# Mutations in an antibody Fv against a putative pterin-4-alpha-carbinolamine dehydratase

The Fv covered a largely helical surface of the target, a putative pterin-4-alpha-carbinolamine dehydratase from Alcaligenaceae, along with adjoining loops and the C-terminal tail. Nothing was measured: all structures and effects on binding were computed.

Target sequence: MKNRLPMSSAHIDEQIHVLPIWARHDNALVRDYEFRDYPQTIAFVNAVAGVANQEDHHPELLVNYGKVRVSYTTHAIGGISINDFICAAKIDALYES

Starting Fv: VH: QVQLVQSGAEVKKPGSSVKVSCKASGGTFRRMIISWVRQAPGQGLEWMGSILPIYGEPNYAQKFQGRVTITADESTSTAYMELSSLRSEDTAVYYCARDRVLGDSHWGQGTLVTVSS VL: DIQMTQSPSSVSASVGDRVTITCRASQGIGQVLNWYQQKPGKAPKLLIYAAISLASGVPSRFSGSGSGTDFTLTISSLQPEDFATYYCQQGKDPPTFGQGTKVEIK

Modelled complex:
């Protein structure tokens, strides 16, 4: 069962060190990703969709040529949950060399 | 560069269990997604499940739910796949592989598991 | 789950031949499709990702095309090292593979 309980600000600050490139913005975890070209960008977007469906937890995506902004929050609680961190880490794992 | 090295071949009896290891080197193990894929003789490839070690919760293909356990040990940079209640149709080569969206493919060398009476 | 069907099941070909392998998905997968080459006793090797993108170190005689449900792997001039089995794999959820296409010596 997925954990939907809101995290305290202190708990978020502690956990964000696991994801050093992600930042906290407006009750969401946010990271920008860059790509060589649009085919790579769209391949990444589709990989993110795979993670989101697997976790039943979907991000907001802003897609531009060679750039994707991924924003994770848990709308049901109006804040950040551990599920947002898990999804963010899985997306990073797909991107990192 | 990332390398995945698996444990050696095993011969098992029906009803027993097997645990295959996959040791990673050349990268940051806890941040890798490691998948397990098997291939029965003369057959295609079948995804079994995956794990991201830093958060420790695996995902399993529905076919294997209840029989497969995937774990990771960060201290040894090793992922494990354990398959229980073995049957003859579980005879296969078992691969670990690193999931990525772009670029290079990282697969272990495979582990033959033979299930026979 | 999304079913992947490859055609043909096998191809008998000579060095220098153009080989075309197709893969059909049971529902739309966009371009979330990989192609792998596998030789006997070896792990699969990624050839094409995102339906059209060549993986690092893969010769330019390999190419991929398609989107949605219909995909093609083409080897423009078959070389001796290309005799192998080829698999498509969709990467939506959960990952599934085609049954394979064996390319063998005529």
């Amino acid at each position: 069962m997925k954990n939907r309980l809101p995290m305290s600000s202190a708990h978020i600050d502690e956990q964000i060190h696991v994801l050093p490139i992600w930042a906290r913005h407006d009750n969401a975890l946010v990271r920008d990703y860059e790509f060589r070209d649009y085919p790579q960008t769209i391949a990444f977007v589709n990989a993110v969709a795979g993670v989101a469906n697997q976790e039943d937890h979907h991000p907001e995506l802003l897609v531009n040529y060679g750039k994707v902004r991924v924003s994770y929050t848990t709308h049901a609680i109006g804040g950040i949950s551990i599920n947002d961190f898990i999804c963010a880490a899985k997306i990073d794992a797909l991107y990192e060399s | 560069q990332v390398q995945l090295v698996q444990s050696g071949a095993e011969v098992k009896k029906p009803g027993s269990s097997v645990k295959v290891s996959c040791k990673a080197s050349g990268g940051t193990f806890r941040r890798m997604i490691i998948s397990w894929v098997r291939q029965a003789p003369g057959q295609g490839l079948e995804w079994m499940g995956s794990i991201l070690p830093i958060y420790g919760e695996p995902n399993y293909a529905q076919k294997f739910q209840g029989r497969v356990t995937i774990t990771a040990d960060e201290s040894t940079s090793t992922a494990y796949m354990e398959l229980s209640s073995l049957r003859s149709e579980d005879t296969a080569v078992y691969y670990c592989a690193r999931d990525r969206v772009l670029g290079d493919s990282h697969w272990g060398q495979g582990t033959l598991v033979t299930v026979s009476s | 789950d999304i079913q992947m069907t490859q055609s043909p099941s096998s191809v008998s070909a000579s060095v220098g031949d153009r080989v075309t392998i197709t893969c059909r998905a049971s529902q739309g997968i966009g371009q979330v499709l990989n192609w792998y080459q596998q030789k006997p006793g070896k792990a699969p090797k990624l050839l094409i990702y995102a339906a059209i993108s060549l993986a690092s170190g893969v010769p330019s005689r390999f190419s991929g095309s398609g989107s949605g449900t219909d995909f093609t792997l083409t080897i423009s001039s078959l070389q001796p090292e290309d005799f192998a089995t080829y698999y498509c794999q969709q990467g939506k959820d959960p990952p599934t593979f085609g049954q394979g296409t064996k390319v063998e010596i005529k």

Numbering is sequential along each chain. Fv residues are marked heavy or light, and unmarked residues belong to the target.

At the start, heavy CDR2 lay against the helix bearing Ala89 and Lys90. Heavy CDR3 reached Phe35, Phe44 and the tail around Leu94, while the light chain met Ala43, Asn46 and Gln54. Each step mutated the parent sequence, meaning the best design up to that point.

## Step 1: heavy L102I, light Q31Y and I52T

Heavy L102I with light Q31Y and I52T was predicted to bind better, and all three were carried forward. Heavy Ile102 kept the leucine's contacts with Phe35 and Gln40, added Phe44 and Tyr95, and formed backbone hydrogen bonds with Leu94 and Glu96. Light Tyr31 covered Pro39, Ile42 and Ala43, where glutamine had made no lasting contact; light position 52 remained peripheral. Greater burial of nonpolar surface probably helped, although no mutation was tested alone.

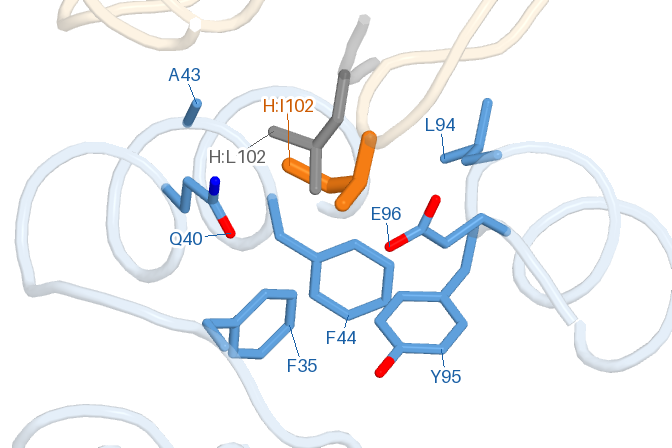
Heavy L102I near Phe35, Phe44 and Tyr95, with the old side chain gray, the new one orange and target residues blue. Each close-up shows one of several predicted models, with close polar atoms joined by dashes; the discussion ignores those that don't recur across predictions.

## Step 2: heavy Y55V and G103R

Heavy Y55V and G103R were expected to reduce affinity. Heavy Val55 touched Ile86 and Lys90 but lacked the tyrosine's hydrogen bond to Gln15 and its packing against Phe85 and Ala89. Heavy Arg103 bonded to the Tyr95 backbone, apparently too little compensation, especially as heavy Val101 also left Ala43 and Ala47.

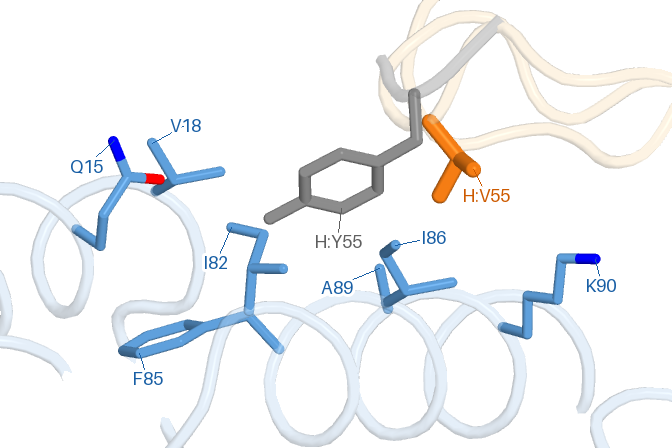
Heavy Y55V beside Gln15, Phe85, Ile86 and Ala89.

## Step 3: heavy L52S, light Y49F and T52S

The variant with heavy L52S and light Y49F and T52S was inferior by the score. Heavy Ser52 retained Lys90 but lost Ala89, suggesting that serine covered this helix less well than leucine. Both light positions only grazed the target, before and after.

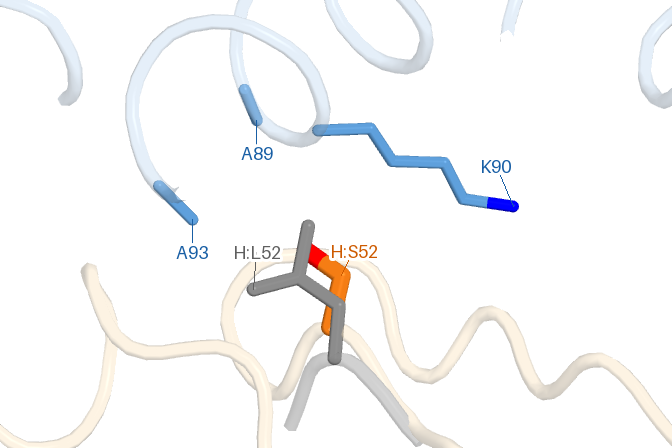
Heavy L52S beside Ala89, Lys90 and Ala93.

## Step 4: heavy I102Q, light Y31S

Heavy I102Q with light Y31S was predicted to be strongly deleterious. The complex could not be modelled reliably, so the new contacts were unknown. Both mutations put polar groups where the parent sequence covered hydrophobic surface, a plausible cause.

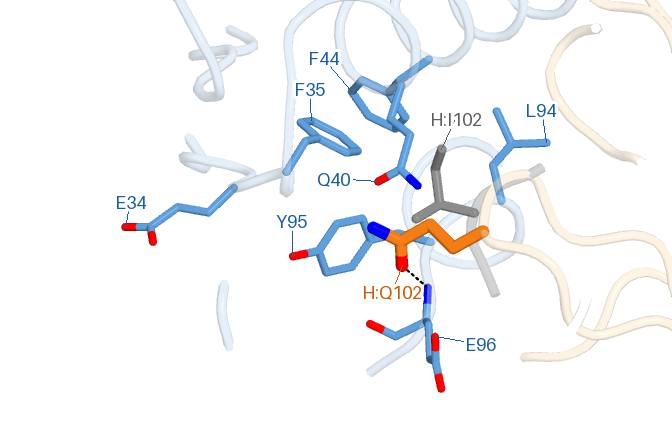
Heavy I102Q with Phe35, Gln40, Phe44 and Tyr95.

## Step 5: heavy Y55W, E57D and V101I

Together, heavy Y55W, E57D and V101I were predicted to bind worse. Heavy Trp55 added Val18 and Ile82 but gave up the Gln15 hydrogen bond. Heavy Asp57 formed a salt bridge with Lys90 while approaching the like-charged Glu55, and heavy Ile101 reproduced the valine's contacts. The lost bond or the repulsion may have outweighed the extra packing.

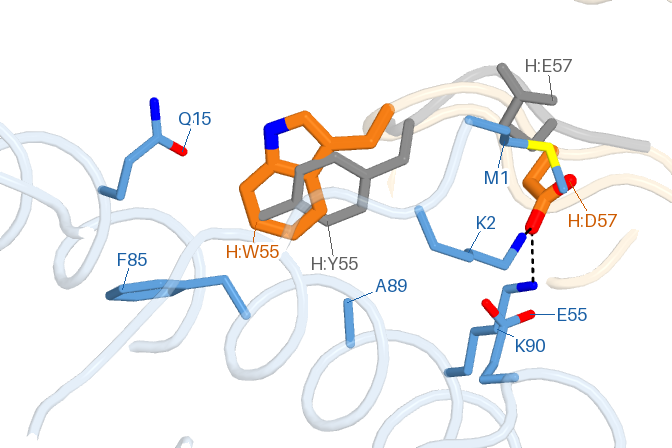
Heavy Y55W and E57D near Gln15, Glu55, Phe85 and Lys90.

## Step 6: heavy L52W and I102K, light Y49Q

A large drop in affinity was expected from heavy L52W and I102K with light Y49Q. No dependable binding geometry emerged. A charge beside Phe35 and Phe44 could have been costly to bury, and tryptophan may have crowded Ala89 and Lys90.

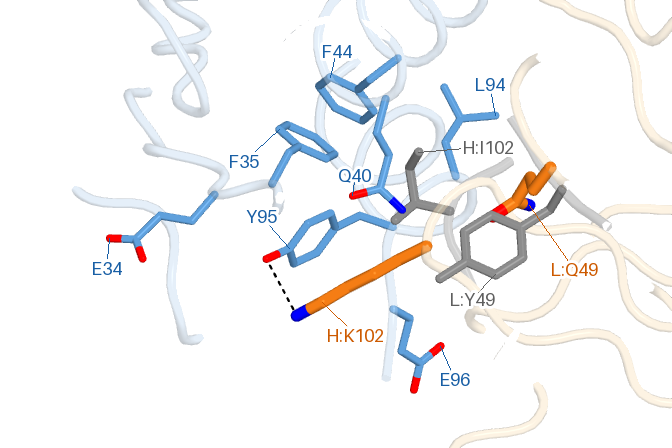
Heavy I102K and light Y49Q with Phe35, Gln40 and Phe44.

## Step 7: heavy R100G and I102L

Heavy R100G with I102L was far inferior by the score, and the placement of the Fv was uncertain. Glycine removed a side chain that had rested on Leu94 and Glu96 and may have loosened the loop. Because the starting design had accommodated heavy Leu102, glycine seemed the likelier cause.

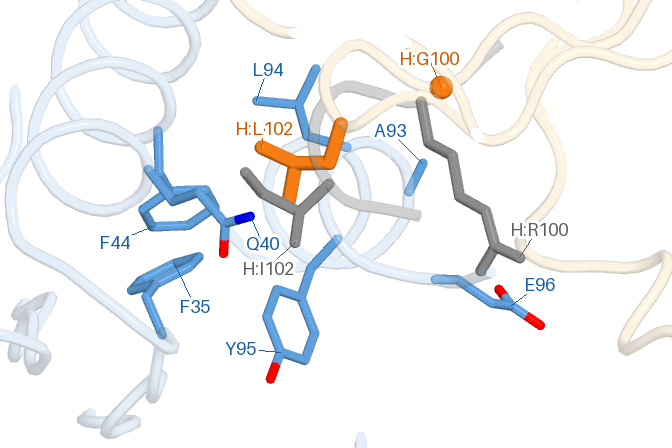
Heavy R100G and I102L with Phe44, Leu94, Tyr95 and Glu96.

## Step 8: heavy P58T, light P94N

Heavy P58T and light P94N were expected to enhance affinity and entered the parent sequence. Neither proline had held the target; heavy Thr58 also stayed clear, and light Asn94 merely brushed Gln54. Heavy Asn59 left Gln54, but heavy Glu57 settled against Ile86 and formed a salt bridge with Lys90. Replacing the prolines may have acted indirectly, by letting the loops adjust.

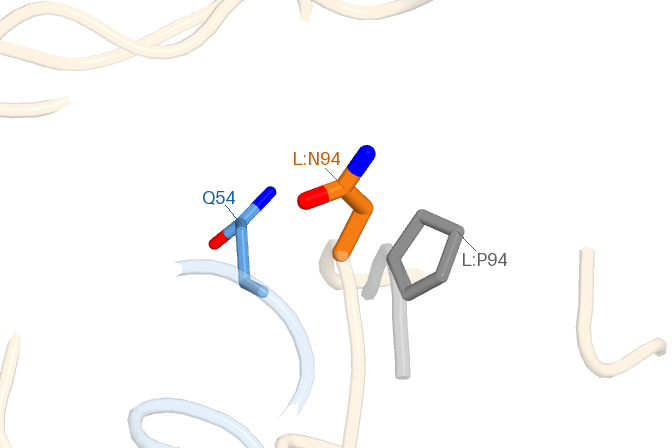
Light P94N beside Gln54.

## Step 9: heavy D99L and R100L

The pair heavy D99L and R100L was predicted to be beneficial and was retained. Heavy Leu100 lay on Leu94 and Glu96 as arginine had, and heavy Leu99 made no stable contact. Elsewhere, heavy Arg98 gained a salt bridge to Glu96 and light Tyr49 a hydrogen bond to Gln40. The benefit may have come from these bonds or from a better nonpolar match to Leu94.

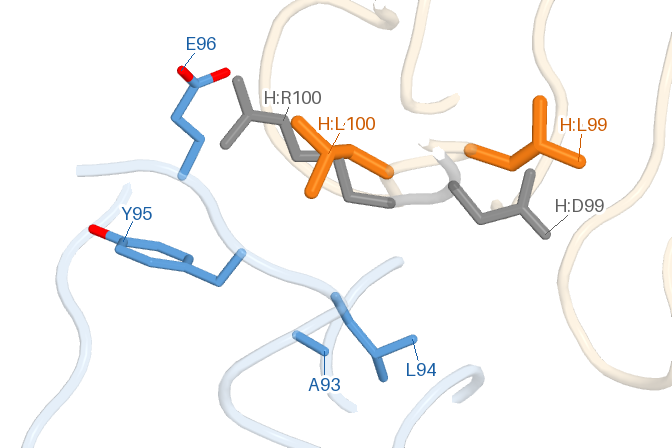
Heavy D99L and R100L near Ala93, Leu94 and Glu96.

## Step 10: heavy V101R, light N94K

With heavy V101R and light N94K, the Fv was predicted to bind far worse. Heavy Val101 had nestled among Ala43, Ala47 and Leu94; arginine instead reached the backbone of Tyr95 and Glu96, probably being too long and polar for that site. The Fv shifted and the heavy Arg98 salt bridge broke. Light Lys94 also lost the Gln54 hydrogen bond that asparagine had by then acquired.

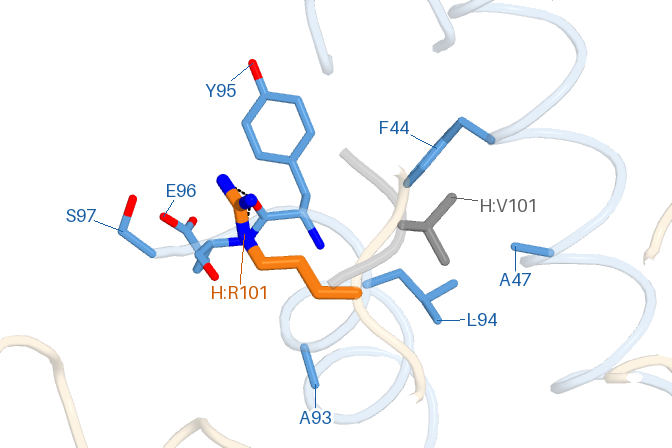
Heavy V101R among Ala47, Leu94, Tyr95 and Glu96.

## Step 11: heavy R30P, I33L and I102S

Heavy R30P, I33L and I102S were predicted to be deleterious. Heavy Ser102 still touched Tyr95 but no longer reached Phe35, Gln40 or Phe44, which probably left the aromatic patch underfilled. Heavy Leu33 drew back from Ala93, while heavy position 30 had little contact to lose.

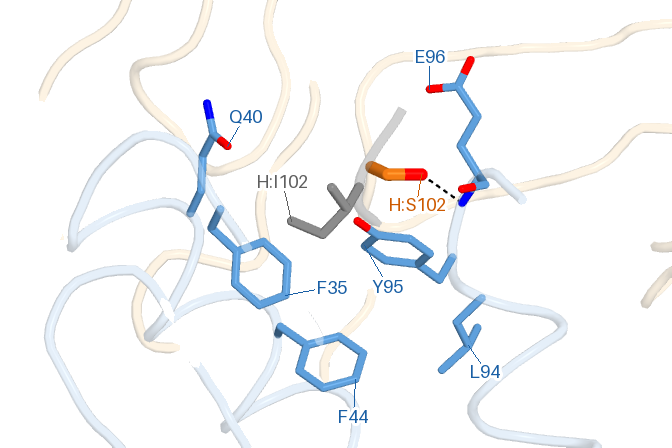
Heavy I102S near Phe35, Gln40, Phe44 and Tyr95.

## Step 12: heavy L100Y and G103S

Heavy L100Y with G103S was expected to reduce affinity sharply. Heavy Tyr100 exchanged Leu94 for Ala93, and heavy Ser103 only skimmed the tail. Heavy Val101 lost its backbone hydrogen bond to Leu94, suggesting that the bulkier ring or the loss of glycine disturbed the pairing of loop and tail.

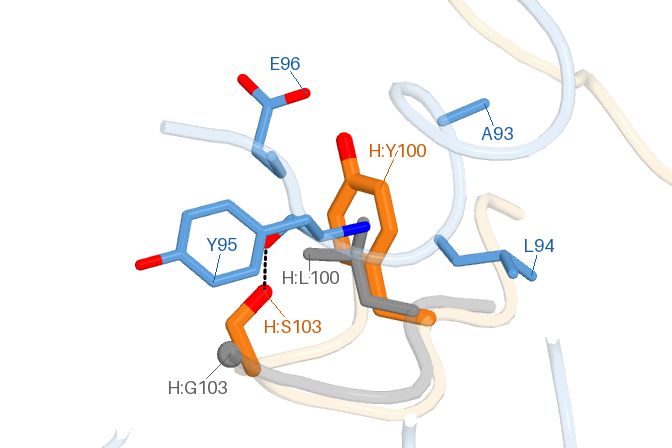
Heavy L100Y and G103S beside Ala93, Leu94, Tyr95 and Glu96.

## Step 13: heavy T28D, light D93G

Heavy T28D with light D93G was predicted to be neutral, and the parent sequence was kept. Heavy position 28 remained outside the interface. Light Gly93 lost the aspartate's hydrogen bond to Gln54, perhaps offset by a new one from light Lys92 to Asn46.

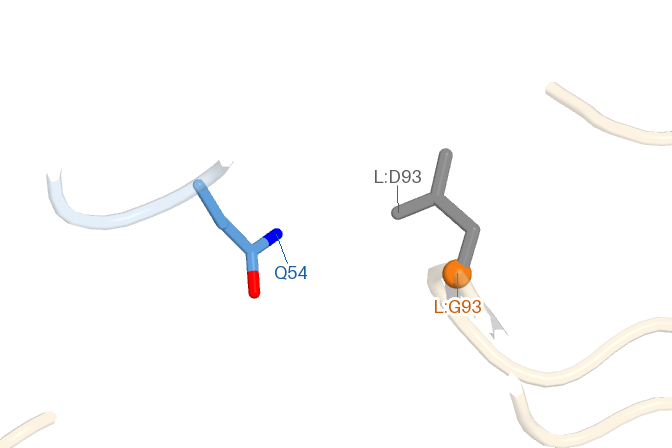
Light D93G beside Gln54.

## Step 14: heavy L100R, light Y31F and N94P

The combination of heavy L100R with light Y31F and N94P was inferior by the score. Light Phe31 preserved the tyrosine's packing, so the two reversions seemed more likely responsible. Heavy Arg100 lost Leu94, and light Pro94 lost the Gln54 bond. The heavy Arg98 salt bridge and the bond from light Tyr49 to Gln40 also disappeared.

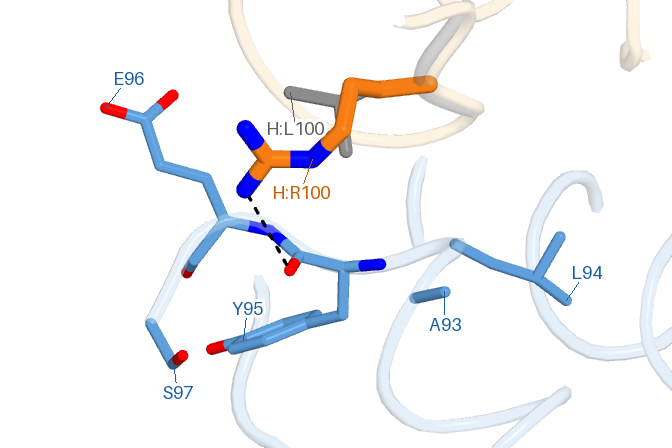
Heavy L100R near Leu94, Glu96 and Ser97.

## Step 15: heavy R31W and L52S

Much weaker binding was predicted for heavy R31W with L52S. Heavy Arg31 had bonded to the Val18 backbone and leaned on Pro20. The Fv now sat differently, with heavy Trp31 against Asp13 and His17 and heavy Ser52 away from Ala89 and Lys90. Heavy L52S had caused no such move in step 3, which suggested an anchoring role for the arginine.

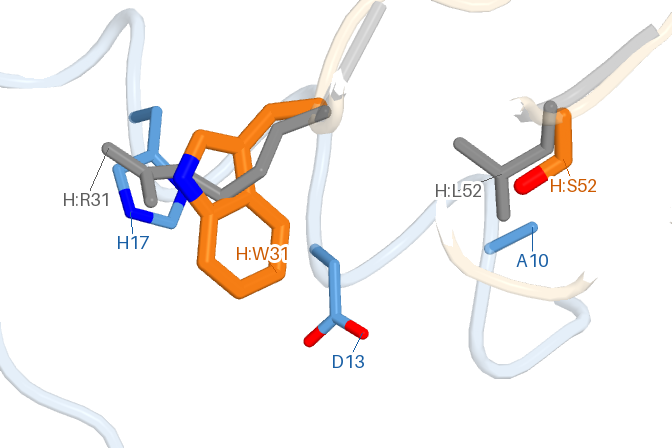
Heavy R31W and L52S near Ala10, Asp13 and His17, with the old binder superimposed on the new pose.

## Step 16: heavy I33L, P53A and I102L

The Fv carrying heavy I33L, P53A and I102L was predicted to bind worse. Heavy Leu102 matched the isoleucine's contacts, and heavy position 53 stayed off the target. Heavy Leu33 loosened from Ala93, and light Tyr49 and light Ser53 lost interactions with Gln40, but these small changes did not single out a cause.

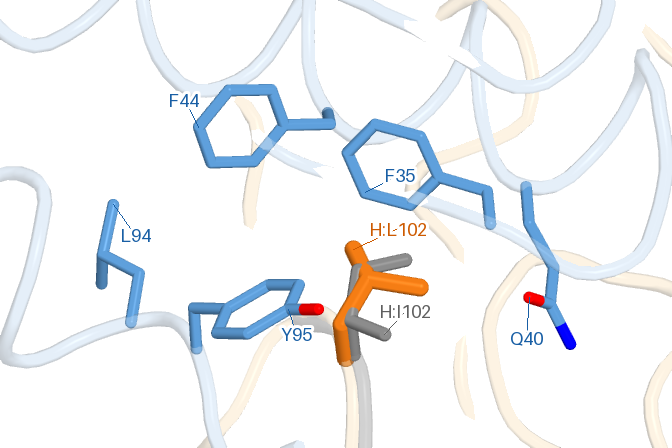
Heavy I102L among Phe35, Gln40, Phe44 and Tyr95.

## Step 17: heavy E57F and V101T

Heavy E57F and V101T were expected to lower affinity. Heavy Phe57 stayed against Ile86 and Lys90 but could not form the salt bridge. Heavy Thr101 kept the valine's contacts while bringing a hydroxyl into nonpolar surroundings, and heavy Leu100 slipped off Leu94. Either mutation could have contributed.

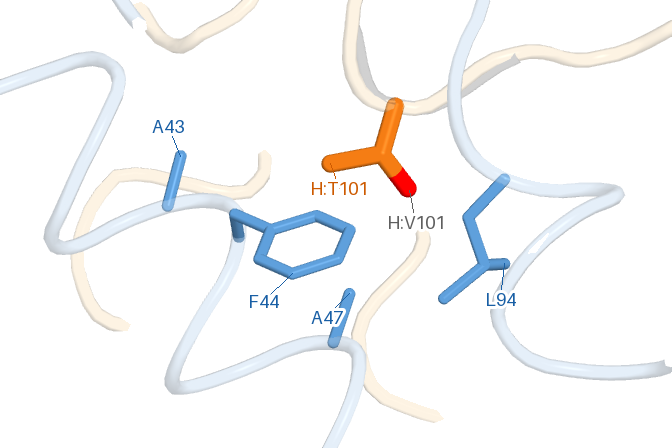
Heavy V101T among Ala43, Phe44, Ala47 and Leu94.

## The final design and what the predictions favored

The best design arose in step 9 and was far superior to the start by the score, with a confidently modelled interface. It carried heavy P58T, D99L, R100L and L102I, and light Q31Y, I52T and P94N.

Final Fv: VH: QVQLVQSGAEVKKPGSSVKVSCKASGGTFRRMIISWVRQAPGQGLEWMGSILPIYGETNYAQKFQGRVTITADESTSTAYMELSSLRSEDTAVYYCARLLVIGDSHWGQGTLVTVSS VL: DIQMTQSPSSVSASVGDRVTITCRASQGIGYVLNWYQQKPGKAPKLLIYAATSLASGVPSRFSGSGSGTDFTLTISSLQPEDFATYYCQQGKDNPTFGQGTKVEIK

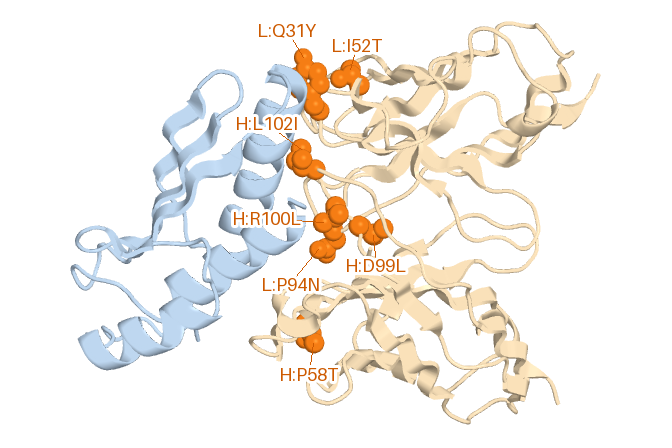
The final complex, with the target pale blue, the Fv pale orange and side chains that differ from the start as orange spheres.

Because mutations came in groups, preferences at single positions remained inferences. The predictions favored an aliphatic heavy CDR3 that paired its backbone with the target's tail: heavy Leu100 on Leu94, compact heavy Val101 against Ala43 and Ala47, and heavy Ile102 among Phe35, Phe44 and Tyr95.

Around this core, they favored an aromatic ring at light position 31, heavy Leu52 over Ala89, and heavy Tyr55 for both packing and its bond to Gln15. Polar links completed the interface, from heavy Arg31 to the Val18 backbone, heavy Glu57 to Lys90, heavy Arg98 to Glu96, and the light chain to Gln40 and Gln54. The predictions argued against polar or charged residues at heavy positions 101 and 102, glycine or tyrosine at heavy 100, smaller side chains at heavy 52 and 55, and tryptophan at heavy 31.